# Design review: a minibinder against an Actinomycetes cupin domain-containing protein

Target sequence, possibly one domain of the protein: MSPPHAGLRAEVIEGTLPAGAAIAYDEPPVPGLEQHLWLLQGRLRLTVQGDTHDLEPGDSLRFRLRGPSRFDCPGPTPARYVLTLVLP

Starting binder, 90 residues: SFKRGFKGLIKFIKQKDPPEQLLFAYLRLFIRAYQDEIEKSPKAQKLFKKVLEAMKPKKKLLKKFLKQIENDPSYSKYVIKEIKKFLKEN

Co-folded model of the target and the binder:
């Protein structure tokens, strides 16, 4: 019939980062993983490879986890986002 | 490589309050990326057991995770058995 679905190579999640919270990475949990983030509500600050990106609702960012990186929710409200994670 | 991914996953698990949905996505992706190696290599099996030990303070989350994958044929039966064994023993 159609080609077999060999298993999902991507994960799509919706997440919330509370005001004042952060997620930090020294090393990627899966080397070579690509991430595509869309911000739905709130504000989110991404620091990747020394560059800081301040996102507002409707903004998106695509990146690969390499070396230290950090997501911060400066507040005052939580950040709600959609994140697609793609296996290399 | 498996060893670099293992180190990254352990550090992520040990963060304060890692978001549940992101934790589960990383666990699913890690297992899918490396389950063939885990089945074949005693070194990889030993490291995978350390991932499970890191999840021990989050045992309820690990049980919830297992229910998500235990009937999914894309996941190795060996890996599923190891998670079940860990939960039974701890």
């Amino acid at each position: 019939m159609s080609p077999p679905h060999a298993g999902l190579r991507a994960e799509v999640i919706e997440g919330t980062l509370p005001a004042g919270a952060a997620i930090a990475y020294d090393e990627p949990p899966v080397p070579g993983l690509e991430q595509h983030l869309w911000l739905l509500q709130g504000r989110l600050r991404l620091t990747v490879q020394g560059d800081t990106h301040d996102l507002e609702p409707g903004d998106s960012l695509r990146f690969r986890l390499r070396g230290p990186s950090r997501f911060d929710c400066p507040g005052p409200t939580p950040a709600r986002y959609v994140l697609t994670l793609v296996l290399p | 490589s498996f060893k670099r991914g293992f180190k990254g996953l352990i550090k992520f698990i040990k963060q304060k309050d890692p978001p549940e949905q992101l934790l589960f996505a990383y666990l699913r992706l890690f297992i899918r990326a490396y389950q063939d190696e885990i089945e074949k290599s005693p070194k990889a099996q030993k490291l995978f057991k350390k991932v499970l030990e890191a999840m021990k303070p989050k045992k309820k989350l690990l049980k919830k995770f297992l229910k998500q994958i235990e009937n999914d044929p894309s996941y190795s039966k060996y890996v599923i058995k190891e998670i079940k064994k860990f939960l039974k023993e701890n």

The site spans several target strands and their neighbouring loops. Binder helix 2 lies across target I13, L33 and L85, with target E11 alongside. Helix 1 meets the target stretch from I23 to P29, and the binder loop between these helices reaches target I23 and A24.

Every structure here, and every gain, loss or lack of change, is a computational estimate and not a measurement. Each variant is made from and compared with the parent, the best design up to that point. Residues belong to the binder unless labelled as the target's.

## G8R + R28N

G8 in helix 1 only grazes target E27, P28 and P29, while R28 in helix 2 forms a salt bridge with target E11. Predicted affinity is about the same with the pair, and the starting design remains the parent.

R8 makes a salt bridge to target E27, and N28 holds target E11 through a hydrogen bond. Trading one charge pair for another may explain the even result.

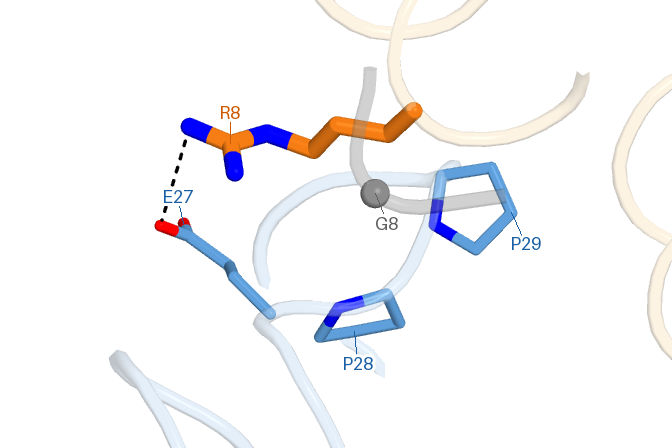
G8R beside target E27, P28 and P29, with the old side chain gray, the new one orange and target residues blue. Dashes in these pictures mark polar contacts in a single prediction; the text goes by what most predictions agree on, which may be fewer bonds.

## P18V

P18, in the loop between helices 1 and 2, has no lasting contact with the target. With valine here, predicted affinity is higher, and this variant becomes the parent.

V18 rests against target I23, as L22 now does, and F30 reaches target V30. The gain probably comes from covering the hydrophobic isoleucine, though removing proline may also let the loop settle differently.

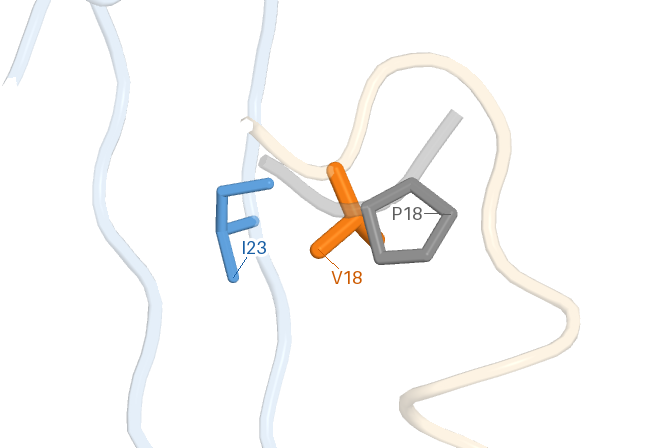
P18V with target I23.

## K11Q + D72L

K11 in helix 1 pairs with the charge of target D26, and D72, in a later loop, brushes target A6. By the model, the variant is about as likely to bind as the parent, which is kept.

Q11 lies against target Y25 and D26 and hydrogen bonds to the latter's backbone, perhaps compensating for the lost salt bridge. L72 finds no stable partner.

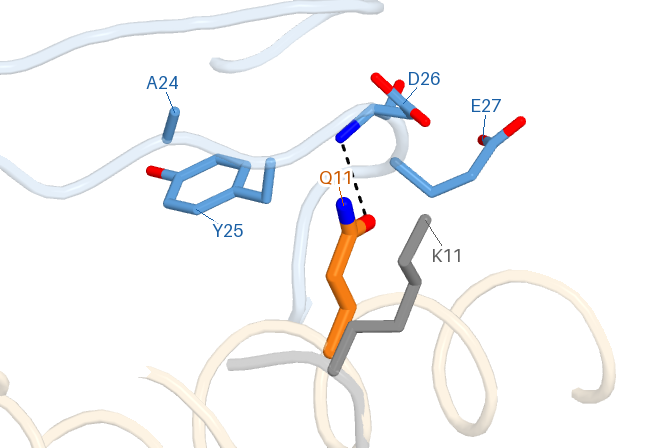
K11Q with target A24, Y25, D26 and E27.

## L22M + L29E

Both leucines are in helix 2. L22 touches target I13 and I23, and L29 sits among target E11, L33, L85 and L87. Predicted affinity is much lower, and neither substitution is retained.

E29 loses target L85 and L87 and brings a negative charge close to target E11, while M22 contacts target I23 and Y81. A carboxylate beside another acid, on a leucine-rich surface, is the likelier cause, although the two substitutions are not tested apart.

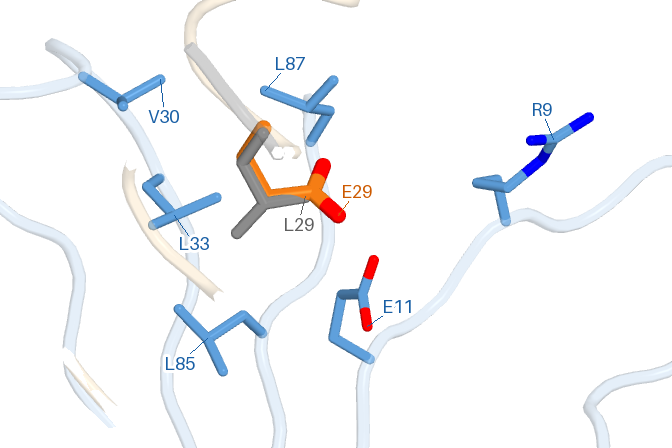
L29E among target E11, L33, L85 and L87.

## A25Y + S74Q

The small A25 of helix 2 fits against target E11 and I13, and loop residue S74 touches target A6. The model makes this variant far less likely to bind, so the parent stands.

The new tyrosine reaches target I13 and L85 and hydrogen bonds to target Q35, but neighbouring Y26 loses target L33 and L85. Q74 has no steady contact. The large ring may crowd a closely fitted helix face, though a cost from S74Q cannot be excluded.

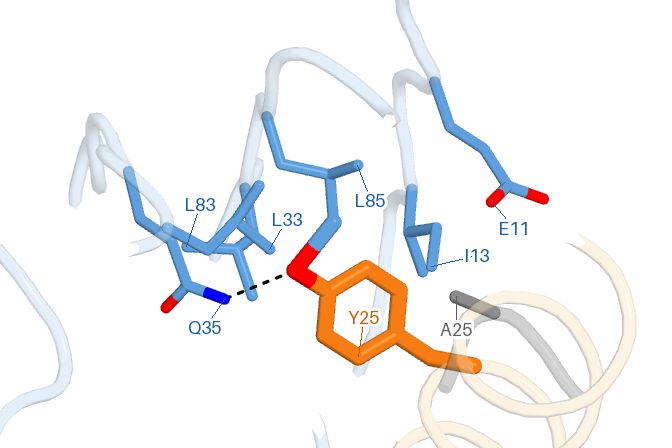
A25Y with target E11, I13, Q35 and L85 among the surrounding residues.

## K16D

K16, in the connecting loop, makes only glancing contact with target A22. Reversing its charge leaves predicted affinity essentially unchanged, and the substitution is not carried forward.

D16 does not engage the target, which suggests that this position contributes little. The salt bridge between R4 and target E27 also disappears without an evident net cost.

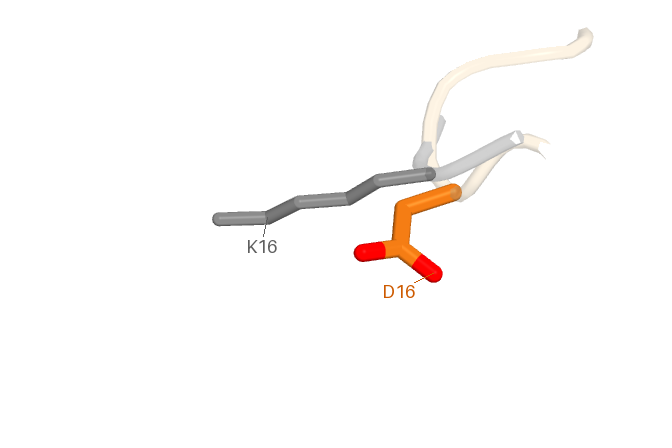
K16D, with no target residue near enough to be drawn.

## G5W + F12M

In helix 1, G5 skims target P28 and P29, and F12 lies on target I23 and Y25. The variant has lower predicted affinity and is set aside.

W5 reaches target V30, L87 and P88, and M12 touches target P29, which L9 no longer contacts. A bulky ring in place of glycine may displace helix 1, but this pair alone cannot show which substitution is responsible.

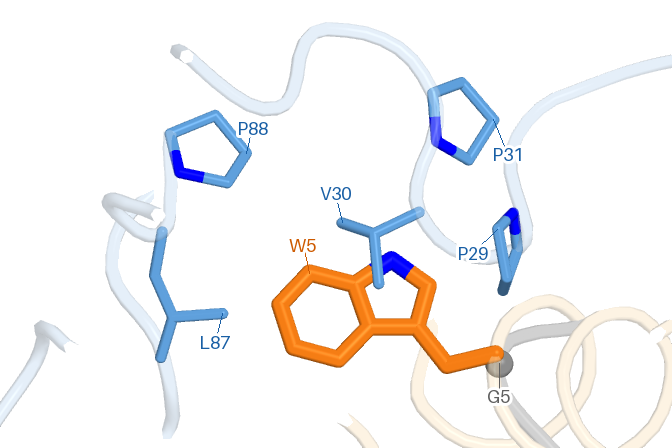
G5W near target V30, L87 and P88, with the old binder laid onto the new pose.

## G5M + D72Y

G5 lies at the edge of target P28 and P29, and D72 at the edge of target A6. Predicted affinity is much lower with these substitutions, and the parent is unchanged.

M5 contacts target E27 and P31, while Y72 hardly reaches target P3 and H5. L9 again loses target P29, and F30 loses target V30. The repetition suggests that a large side chain at position 5 disturbs the fit against this target loop.

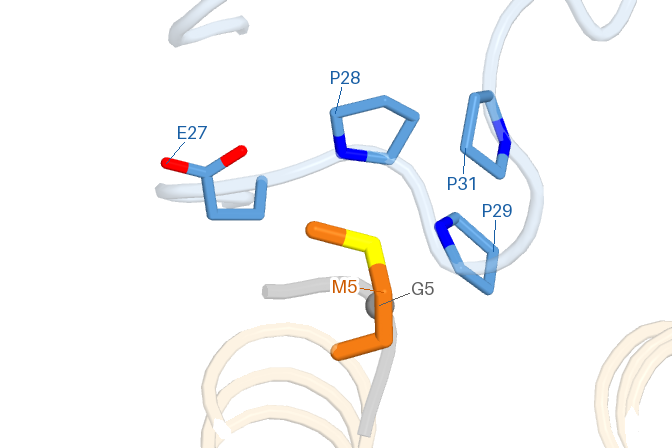
G5M beside target E27, P28, P29 and P31.

## Y26I

Y26 in helix 2 touches target Y25, P29, L33 and L85 and hydrogen bonds to target Q35. Isoleucine makes binding neither more nor less likely, by the model, and the parent keeps its tyrosine.

I26 retains only target P29, but F30 now also meets that proline and A33 meets target V30. These neighbours may make up the difference. Neither the ring nor its hydrogen bond appears essential.

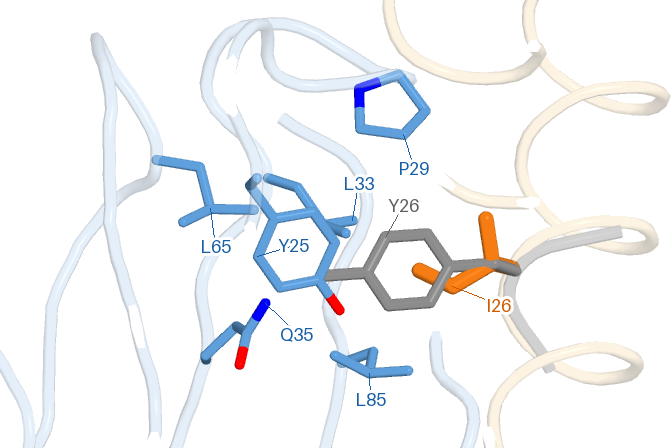
Y26I with target Y25, P29, L33, Q35 and L85.

## G8E + Q15I

G8 lightly touches target E27 and P29, and Q15, in the connecting loop, hydrogen bonds to the backbone of target A24. Together the substitutions give much lower predicted affinity and are dropped.

E8 sits against target E27. I15 gives up the hydrogen bond and moves onto target I23, which F12 and L22 both lose. Repulsion between the glutamates is plausible, especially as arginine at position 8 was tolerated, but the rearrangement around target I23 may contribute.

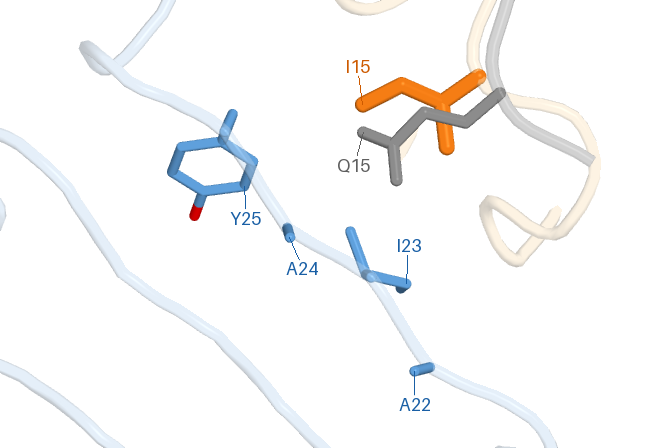
Q15I beside target A22, I23, A24 and Y25.

## G5I + Y34I

G5 is in faint contact with target P28 and P29, as is Y34 of helix 2 with target P29 and P31. This variant is far less likely to bind, by the model, and does not replace the parent.

Neither isoleucine gains a firm contact, and packing is lost between Q15 and target A24, L22 and target I23, and Y26 and target Y25. The result fits a preference for glycine at position 5, although each replacement there comes with a second substitution.

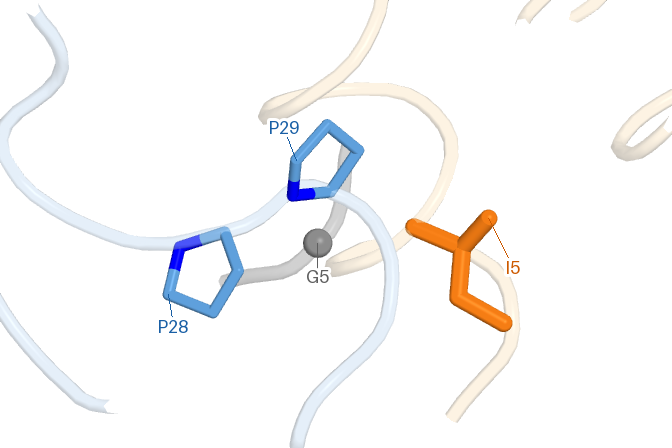
G5I next to target P28 and P29.

## P19E + Q21N

Loop residue P19 rests on target I23, and Q21, early in helix 2, on target I13. Predicted affinity is higher, and both substitutions pass into the new parent.

E19 lies against target G15 and hydrogen bonds to the backbone of target T16. N21 keeps target I13 and bonds to the backbone of target E14, while D17 gains a bond to the backbone of target A22. Polar groups pairing with exposed strand backbone probably account for the gain, which cannot be assigned to either substitution alone.

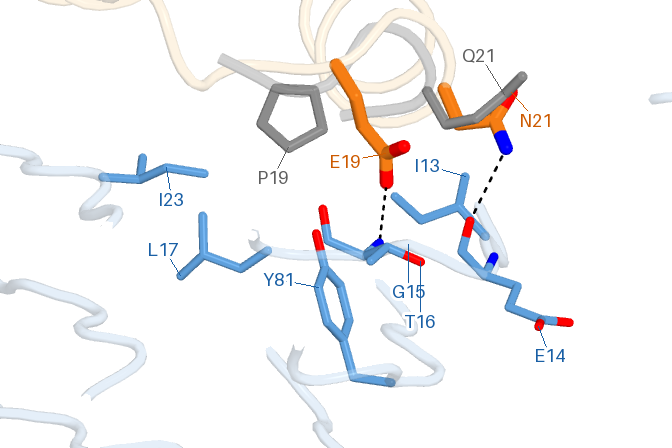
P19E + Q21N along target I13, E14, G15 and T16, with target I23 also shown.

## F12Y

F12 contacts target I23 and Y25, and tyrosine adds only a hydroxyl to its ring. By the model, the variant is less likely to bind, so it is not adopted.

Y12 keeps both contacts, but V18 loses target I23. The hydroxyl may be poorly accommodated on this nonpolar patch, though the contacts offer no clear explanation.

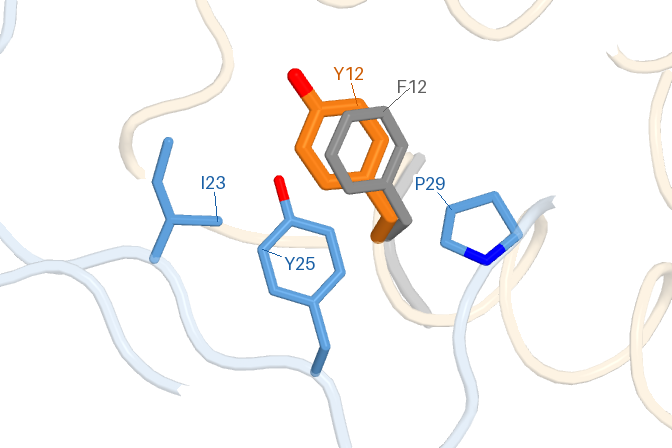
F12Y with target I23, Y25 and P29.

## D17M + Y34F

D17 in the connecting loop touches target A21 and bonds to the backbone of target A22. Y34 just reaches target P29 and P31. Predicted affinity is lower than that of the parent, which stays.

M17 moves onto target I23, V18 loses that contact, and Q15 and E19 lose packing on target A24 and G15 respectively. F34 has no lasting contact. A hydrophobic residue at 17 may reorganize the loop, though losing the Y34 hydroxyl could also matter.

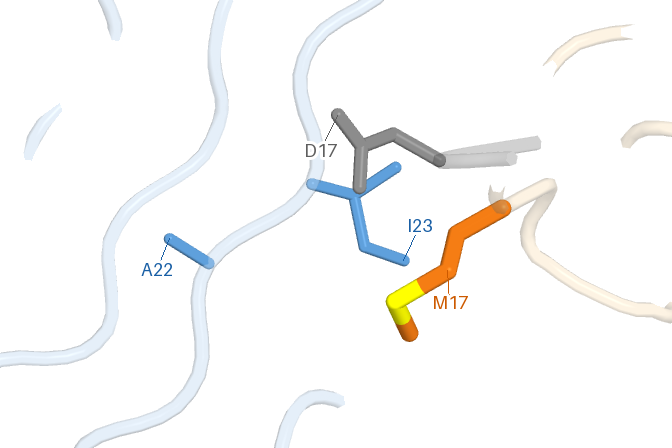
D17M near target A22 and I23, with the old binder laid onto the new pose.

## F12M + Y26M

F12 covers target I23 and Y25, while Y26 spans target Y25, P29, L33 and L85 and bonds to target Q35. With methionine at both positions, predicted affinity is higher, and the variant takes over as parent.

M12 contacts target Y25, M26 contacts target P29 and L33, and F30 gains target P29. Flexible nonpolar chains may fit here better than rigid rings, but the contacts alone do not explain the gain or divide the credit. The result also casts more suspicion on the tryptophan in G5W + F12M.

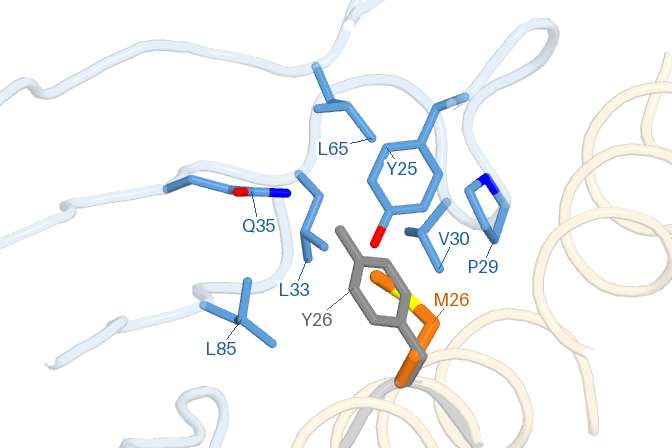
Y26M with target Y25, P29, L33, Q35 and L85.

## Q15E + E19V

Q15 hydrogen bonds to the backbone of target A24, and E19 to that of target T16. There is no appreciable change in predicted affinity, and the parent is retained.

E15 shifts to target I23, which V18 loses, and V19 touches target T16 without a hydrogen bond. K11 also loses its salt bridge. New packing of K11, M12 and D17 on target Y25, P29 and P18 respectively may compensate, so neither backbone bond seems indispensable.

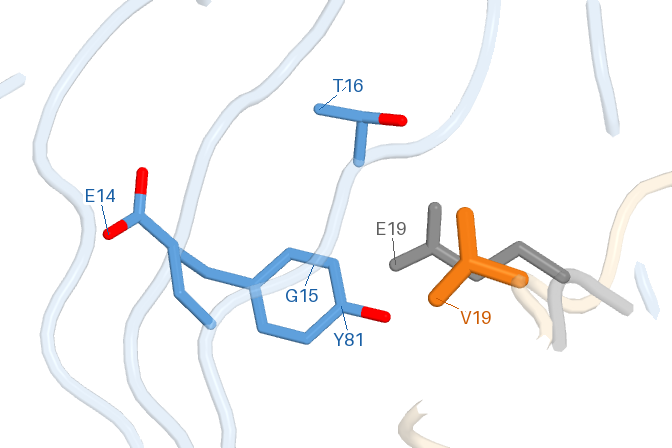
E19V beside target E14, G15, T16 and Y81.

## D17I + F30R

D17 lies against target A21, and F30 in helix 2 covers target P29 and V30. Binding is far less likely by the model, and both substitutions are discarded.

I17 only grazes target I23, and R30 keeps target V30 but not the proline. L9 also loses target P29, V18 loses target I23, and L29 loses target L33. A charge on this nonpolar target loop and the removal of the binder's aspartate are both plausible causes.

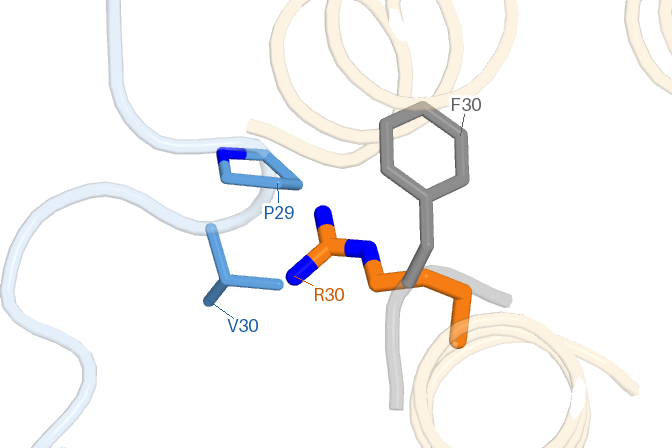
F30R with target P29 and V30.

## The final design: F12M + P18V + P19E + Q21N + Y26M

The best design overall: SFKRGFKGLIKMIKQKDVEENLLFAMLRLFIRAYQDEIEKSPKAQKLFKKVLEAMKPKKKLLKKFLKQIENDPSYSKYVIKEIKKFLKEN

Its predicted affinity is much higher than that of the starting binder, and its interface is modelled with confidence.

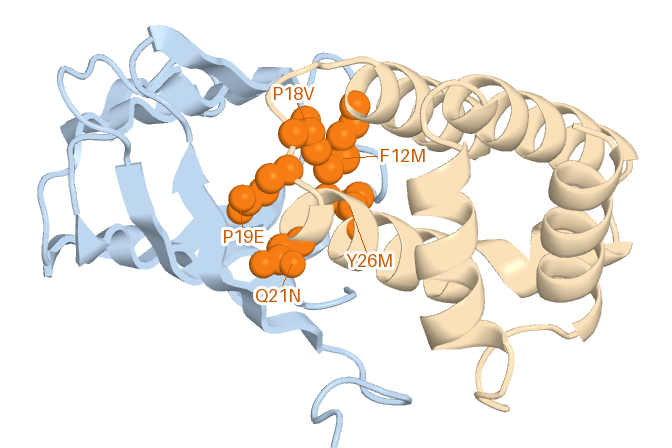
The final complex, with the target pale blue, the binder pale orange and side chains that differ from the start as orange spheres.

## What this target wants from a binder

The predictions favor a nonpolar face on helix 2: L22 on target I13, a small residue at 25, leucine at 29 against target L33, L85 and L87, and phenylalanine at 30 over target P29 and V30. Position 26 need not be aromatic, and methionines at 12 and 26 are favored together. In helix 1, the favored designs keep glycine at 5 and L9 against target P29.

In and beside the connecting loop, the predictions favor valine at 18 on target I23, the only gain traced to a single substitution. Around it they favor polar residues, with aspartate at 17 and with E19 and N21 reaching the target backbone. The salt bridges from K11 and R28 appear replaceable by hydrogen bonds, and position 16 tolerates either charge.

The predictions argue against tyrosine at 12. They also disfavor acids facing target E11 or E27, bulk at 5 or 25, hydrophobic residues at 17 and arginine at 30, though these warnings rest on paired substitutions and remain inferences.